Q: What surface does this minibinder cover on its target, an HU family DNA-binding protein?

The target sequence is: MRKSDLAAAIADKADLTKDKAGQVLNVILEEISQALSKKDNVTLVGFGTFEPRHRGARTGKNPQTGEPVKIKASNTVAFKPGKSLKESVN

The starting binder, 65 residues long, is: SNEEAVLFFYRTFILLFAFKAKEEPQKAEIYRQLGEGMLTSFKEMKGVSPRKVAAIEREFRAILQ

The predicted pose of the binder on its target:
Amino acid sequence: MRKSDLAAAIADKADLTKDKAGQVLNVILEEISQALSKKDNVTLVGFGTFEPRHRGARTGKNPQTGEPVKIKASNTVAFKPGKSLKESVN
Amino acid sequence: SNEEAVLFFYRTFILLFAFKAKEEPQKAEIYRQLGEGMLTSFKEMKGVSPRKVAAIEREFRAILQ
């Protein structure tokens, strides 16, 4: 699937031009990324929450040899599906 | 069906984040992490076919290559 195929589907459902739907999609994605870069959550009511996660650098253990292994700090994003979304598939 | 709607929601955002990562190299990491977060959540959902989730993950990886 191409990005333009997604924009076309939204344009059809929302009575927008394909160009306008593409612009709306870009704004949504940019706002989500910007909020997460500032360490803010983003909640899509009825769907779920994007949460920033930071894990500090630490020493783990190789489960086969038992030797110490350096684990780098990381910044990730978790998505927590809301109750409505989880229940929709049960 | 409800499964189809959930698949459409997850697939839409996962693939859009992958496209944004390709389009904006200086923000690629945050967009990649957003897609990864959704993929992880999707794999944990009950009631959704693991085969369909794997197909969406393959599409995500293909866009990012």

A: It covers a broad, mostly hydrophobic surface. The target's helices supply Leu6, Leu29, Ile32, Leu36, Leu85 and Val89, and its strands add Leu44, Phe47, Phe50, Val77 and Phe79. Its polar residues here include Lys3, Glu30 and Ser33. The binder's first two helices make most of the contacts. Every structure and every effect on binding described here comes from computation rather than experiment.

Q: Take the best design so far as the baseline, beginning with the starting binder. Tell me if L34K compromises binding.

A: Yes, predicted binding is severely compromised. Leu34, on the binder's second helix, nestles among the target's Ile32, Ser33, Leu36, Phe50 and Val77. The variant cannot be placed reliably on the target, but burying a charge in such an oily pocket is a likely cause.

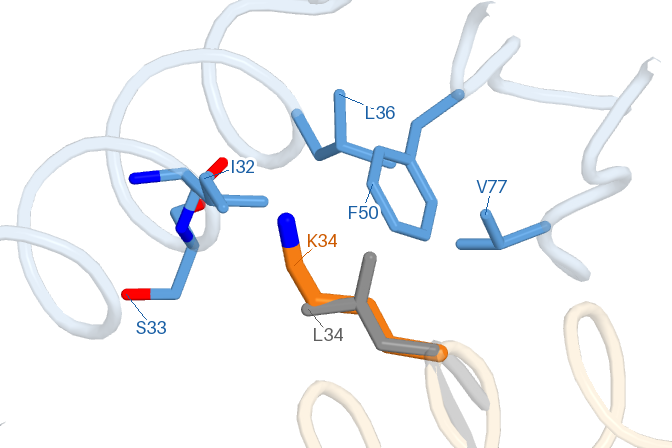
L34K is overlaid on the baseline pose, with the old side chain gray, the new one orange, and target Ile32, Leu36, Phe50 and Val77 blue. Here and below, any dashes link polar atoms that lie close in one sampled model; the text counts only contacts that most of the models share.

Q: Does the L34F variant bind more tightly or more loosely than the baseline?

A: More loosely, by prediction, and its position on the target is uncertain. Phenylalanine keeps the site hydrophobic, so shape probably matters too: a broad, rigid ring may not fit where leucine does.

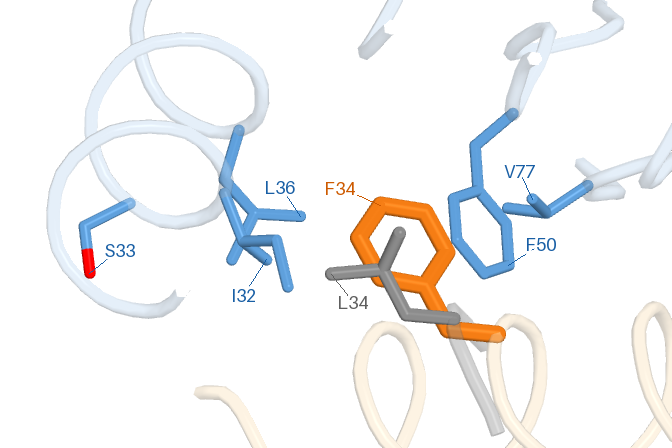
L34F is shown with target Ile32, Leu36, Phe50 and Val77.

Q: What verdict would you give L16K together with F17L?

A: Unfavourable; predicted binding falls sharply. On the binder's first helix, Leu16 touches target Lys3, Leu6, Leu25 and Leu29, while Phe17 meets Leu29, Ile32 and Phe50. No dependable complex emerges. The added charge, the lost ring or both could be responsible.

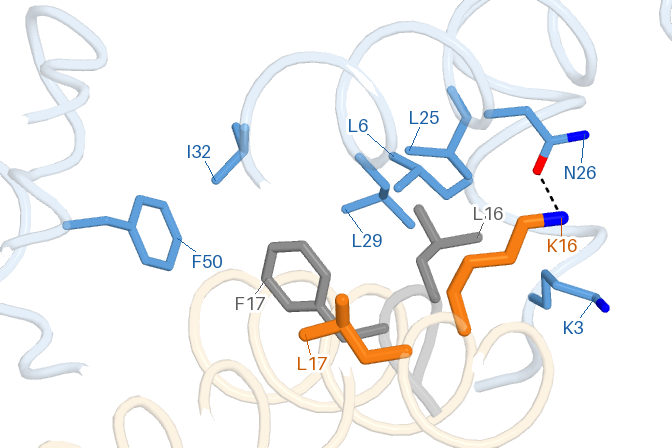
L16K and F17L appear with target Lys3, Leu6, Leu25, Leu29, Ile32 and Phe50.

Q: Does the variant with E3I and K20H represent an improvement?

A: No, a large predicted regression, with no clear binding mode. Both sit on the binder's first helix. Glu3 only grazes target Val89, whereas Lys20 lies against target Leu29 and forms a salt bridge with Glu30. A short, mostly neutral histidine would struggle to replace that bridge, though the two mutations' effects cannot be separated.

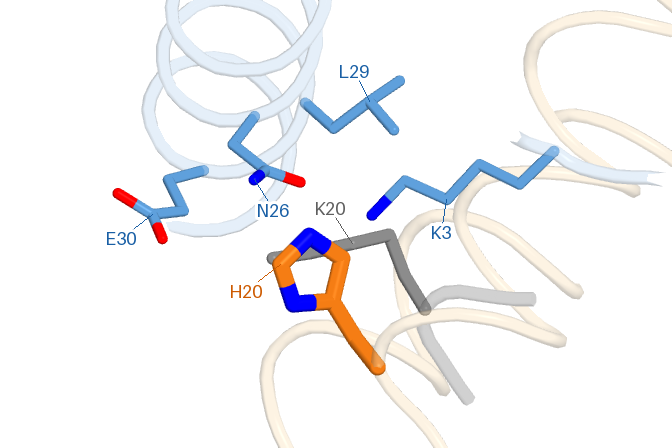
K20H is overlaid on the baseline pose beside target Lys3, Leu29 and Glu30.

Q: Would F17R hurt how the binder sticks?

A: Yes, it's predicted to hurt badly. The binder's Phe17 rests on target Leu29, Ile32 and Phe50, whose side chains offer nothing to balance a charge. The new contacts are unresolved, but arginine presumably pays heavily for leaving water there.

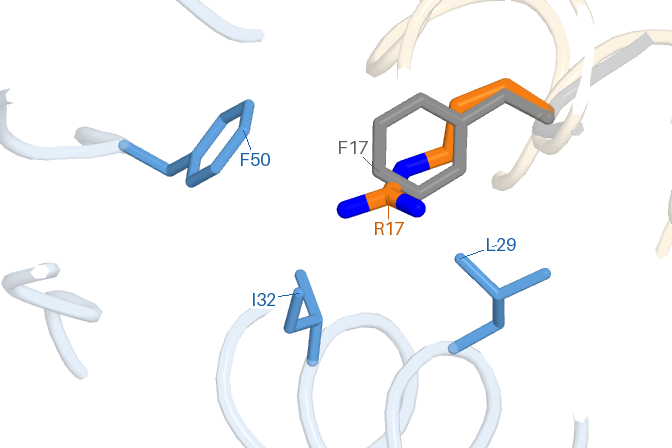
F17R is overlaid on the baseline pose with target Leu29, Ile32 and Phe50.

Q: Would the binder bind better or worse after E3I plus R11I?

A: Worse, according to the prediction. The binder's Glu3 is marginal to the interface, and Arg11, on the same helix, leans on target Met1. These sparse contacts don't explain the loss, and the variant gives no trustworthy arrangement to inspect.

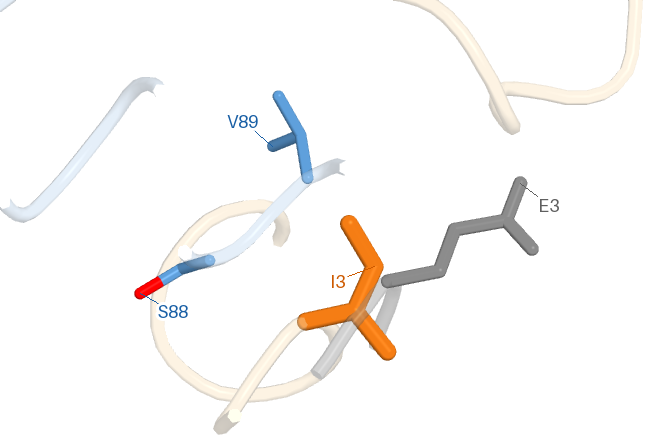
E3I is shown near target Ser88 and Val89.

Q: Tell me if I30V weakens binding.

A: It does, greatly, in the model. Ile30, on the binder's second helix, touches target Leu36. Valine is one carbon smaller and may fall short of it. That hardly accounts for so large a drop, however, and the variant's placement is too uncertain to say more.

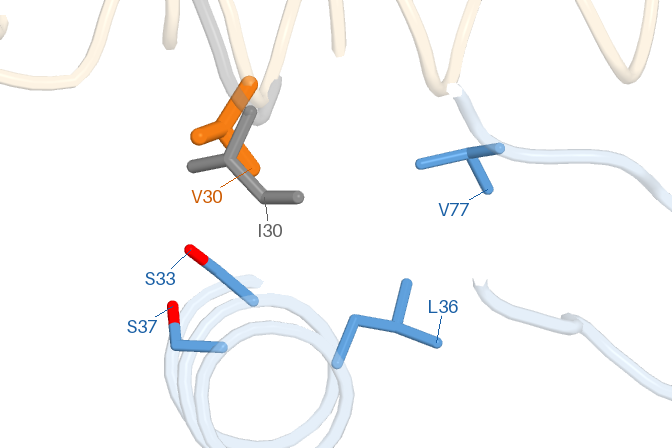
I30V appears with target Ser33, Leu36, Ser37 and Val77.

Q: Does F13W make the hold tighter or looser?

A: Looser, as modelled. Phe13, midway along the binder's first helix, sits against target Ile28 and Leu29. The larger tryptophan ring may crowd them, although there is no reliable structure to confirm it.

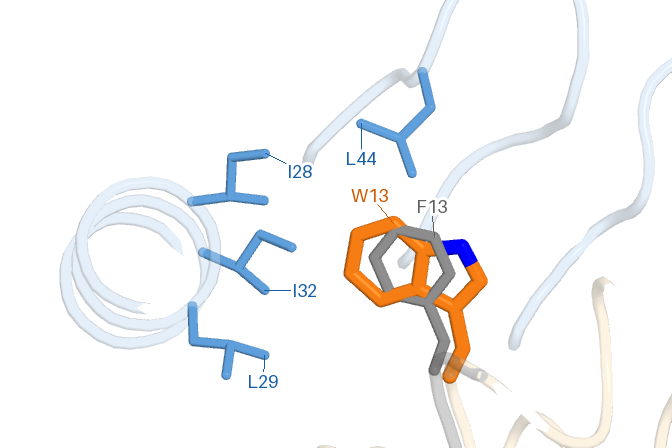
F13W is shown with target Ile28, Leu29, Ile32 and Leu44.

Q: What is the verdict on V6H?

A: Strongly unfavourable; computed binding goes down. Val6, early in the binder's first helix, contacts target Leu85 and Val89. The variant's docking is unclear, but a bulkier, more polar ring plausibly suits these aliphatic partners poorly.

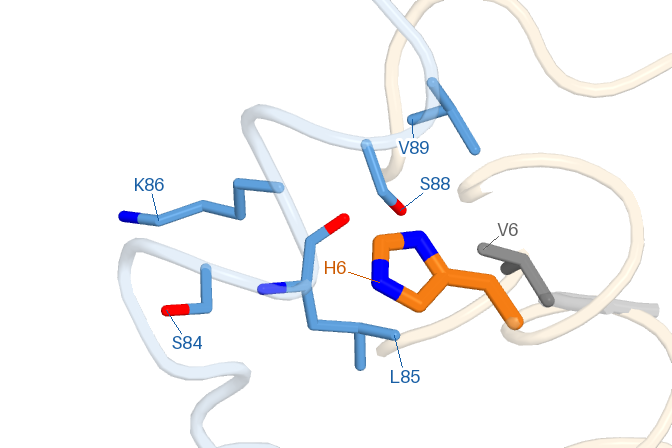
V6H is overlaid on the baseline pose near target Leu85, Ser88 and Val89.

Q: Is V6A an improvement?

A: No, a major predicted regression, again without a settled binding mode. Alanine probably leaves a gap beside target Leu85 and Val89. Together with the histidine variant, this suggests the site needs both nonpolar character and roughly valine's size.

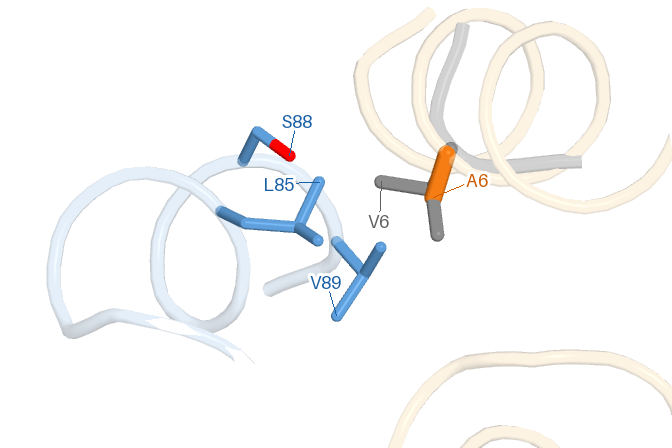
V6A appears beside target Leu85, Ser88 and Val89.

Q: Would K20Y combined with K27S hurt?

A: Yes, it's expected to hurt a great deal. Tyrosine cannot form the salt bridge that binder Lys20 makes with target Glu30. Lys27, in the loop after the binder's first helix, hydrogen-bonds to target Ser33, which a short serine might not reach. Either loss could matter, and the new contacts cannot be assigned.

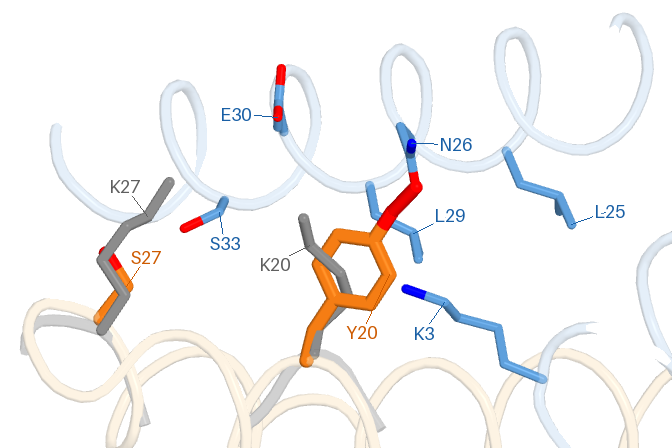
K20Y and K27S are shown with target Lys3, Leu29, Glu30 and Ser33.

Q: Is binding better or worse after F9L with E59K?

A: Far worse, by prediction, with no convincing fit to the target. Phe9, on the binder's first helix, reaches target Leu44, Phe47, Phe79 and Leu85, while Glu59, on the third, just brushes target Met1. Losing the ring from that aromatic cluster is a plausible cause, but the charge reversal cannot be excluded.

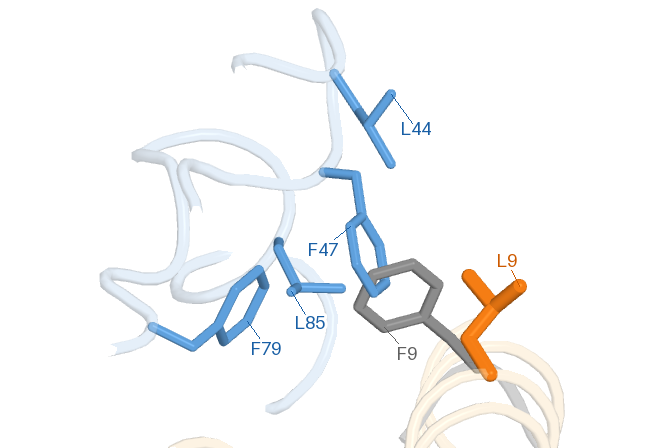
F9L appears among target Leu44, Phe47, Phe79 and Leu85.

Q: Tell me if M45L compromises binding.

A: It doesn't; it greatly strengthens predicted binding, and this variant replaces the starting binder as the baseline. Met45, in the loop after the binder's second helix, lies against target Leu85, Lys86 and Val89. Leucine keeps the same partners, so the contacts alone don't explain the gain. Its branched, less flexible side chain may fill the space more snugly and give up less freedom on binding.

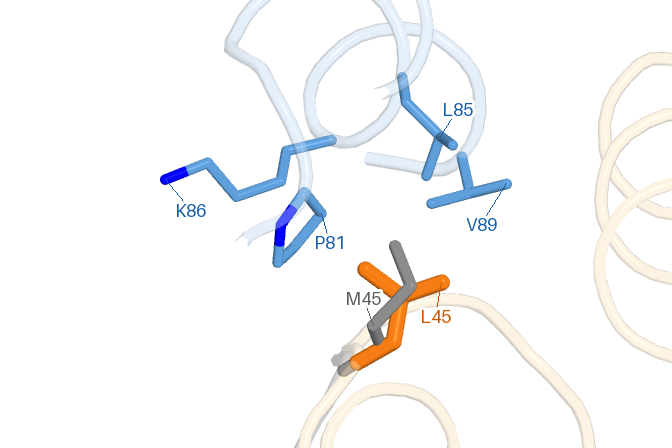
M45L is shown with target Pro81, Leu85, Lys86 and Val89.

Q: Does adding F9Y give tighter or looser binding than this new baseline?

A: Looser, in the prediction. Of the target residues that binder Phe9 touches, tyrosine keeps Phe47 and loses Leu44, Phe79 and Leu85. Its hydroxyl may be awkward in these nonpolar surroundings.

Other contacts shift too. Binder Phe13 leaves target Leu29, and binder Leu45 leaves target Leu85. The binder's Phe13 and Met38 pick up target Phe47, and its Gln33 hydrogen-bonds to the backbone of target Asn75, apparently without making up the difference.

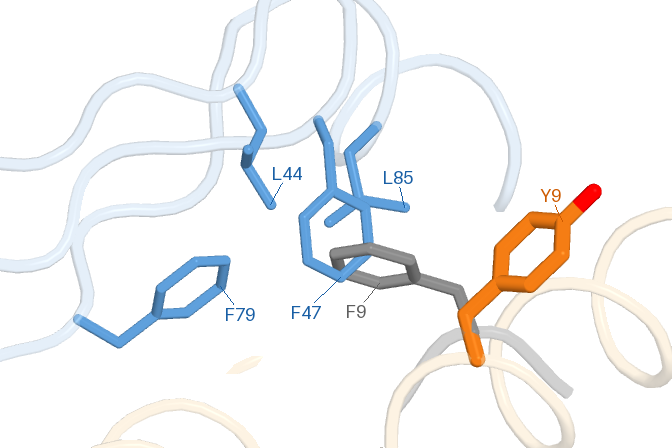
F9Y appears with target Leu44, Phe47, Phe79 and Leu85.

Q: How would you judge K20Q?

A: Unfavourably; modelled binding drops steeply. Glutamine still touches target Leu29 and replaces a like-charge approach to target Lys3 with a hydrogen bond, but the salt bridge to target Glu30 is gone. Binder Phe13 and Leu34 also lose contact with target Leu29 and Ser33, respectively, and binder Ser41 loses its hydrogen bond to the backbone of target Phe79. This single mutation suggests the salt bridge outweighs the nearby repulsion, which fits the histidine and tyrosine variants at this position too.

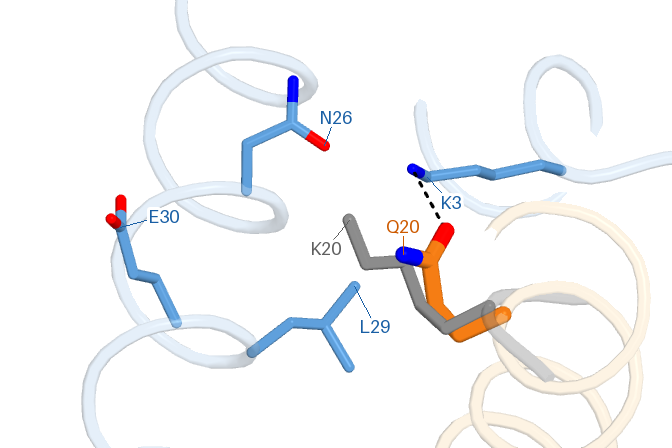
K20Q is shown beside target Lys3, Asn26, Leu29 and Glu30.

Q: Does L16G together with Q33L improve on the baseline?

A: Yes, it's a predicted improvement, and both mutations join M45L in the baseline. On the binder's second helix, Leu33 meets target Thr76 and Val77 as glutamine does, perhaps matching their nonpolar parts better. Binder Gly16 gives up leucine's packing against target Leu6, Leu25 and Leu29, merely skimming Leu6 and Leu29.

Meanwhile, binder Phe13 gains target Ile32 and Phe47, binder Phe19 gains target Leu6, and binder Phe9 loses target Leu44, Phe79 and Leu85. Glycine usually destabilizes a helix, but removing bulk may let this one settle differently. Neither mutation can be credited alone.

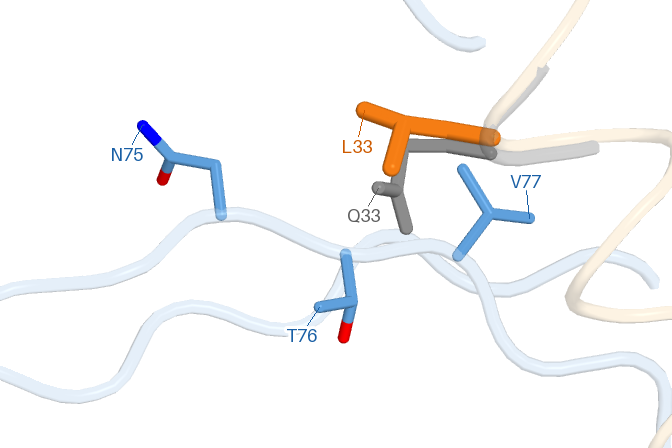
Q33L appears with target Asn75, Thr76 and Val77.

Q: Would F9W hurt how this baseline sticks?

A: No, it's predicted to help, and it is carried forward. Binder Phe9 now rests only on target Phe47, and tryptophan does the same. With no new partner to explain the gain, one inference is that its broader ring covers Phe47 more fully.

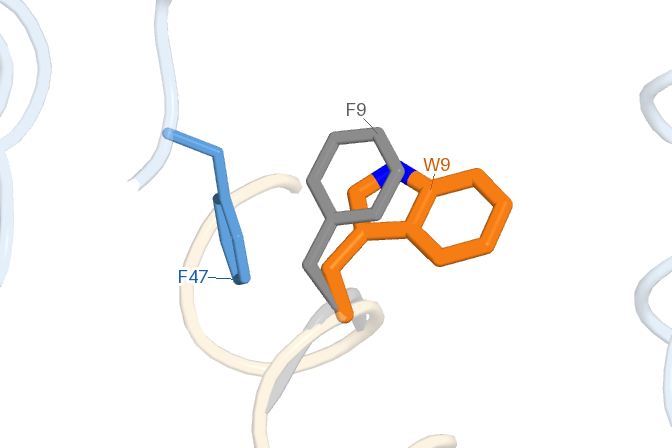
F9W is shown beside target Phe47.

Q: Which design is best overall?

A: The one carrying F9W, L16G, Q33L and M45L. It is predicted to bind far better than the starting binder, and its interface is modelled with confidence.

Its sequence is: SNEEAVLFWYRTFILGFAFKAKEEPQKAEIYRLLGEGMLTSFKELKGVSPRKVAAIEREFRAILQ

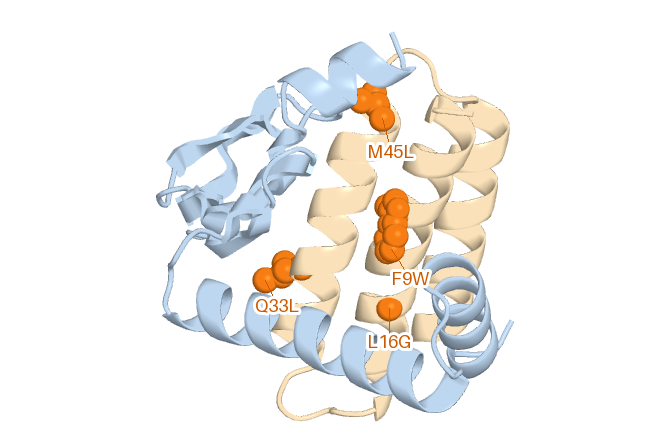
The whole final complex has the target pale blue and the binder pale orange, with side chains that differ from the start as orange spheres.

Q: What does this target want from a binder?

A: The predictions favor closely fitted hydrophobic side chains. On the binder's first helix, that means valine at 6 against target Leu85 and Val89, tryptophan at 9 against Phe47, and phenylalanines at 13 and 17 around target Ile32. Tryptophan's advantage is seen only alongside Gly16 and Leu33, which are supported as a pair. On the second helix, Ile30 and Leu34 suit the patch around target Leu36, and in the following loop leucine is strongly preferred to methionine at 45.

Among polar contacts, the best supported is the salt bridge from binder Lys20 to target Glu30. The predictions argue against removing that charge, putting charges at binder positions 17 or 34, or adding a hydroxyl to the ring at 9. They also disfavor trimming Val6 or Ile30 and enlarging Phe13 or Leu34, so a hydrophobic side chain needs the size and shape of its particular site.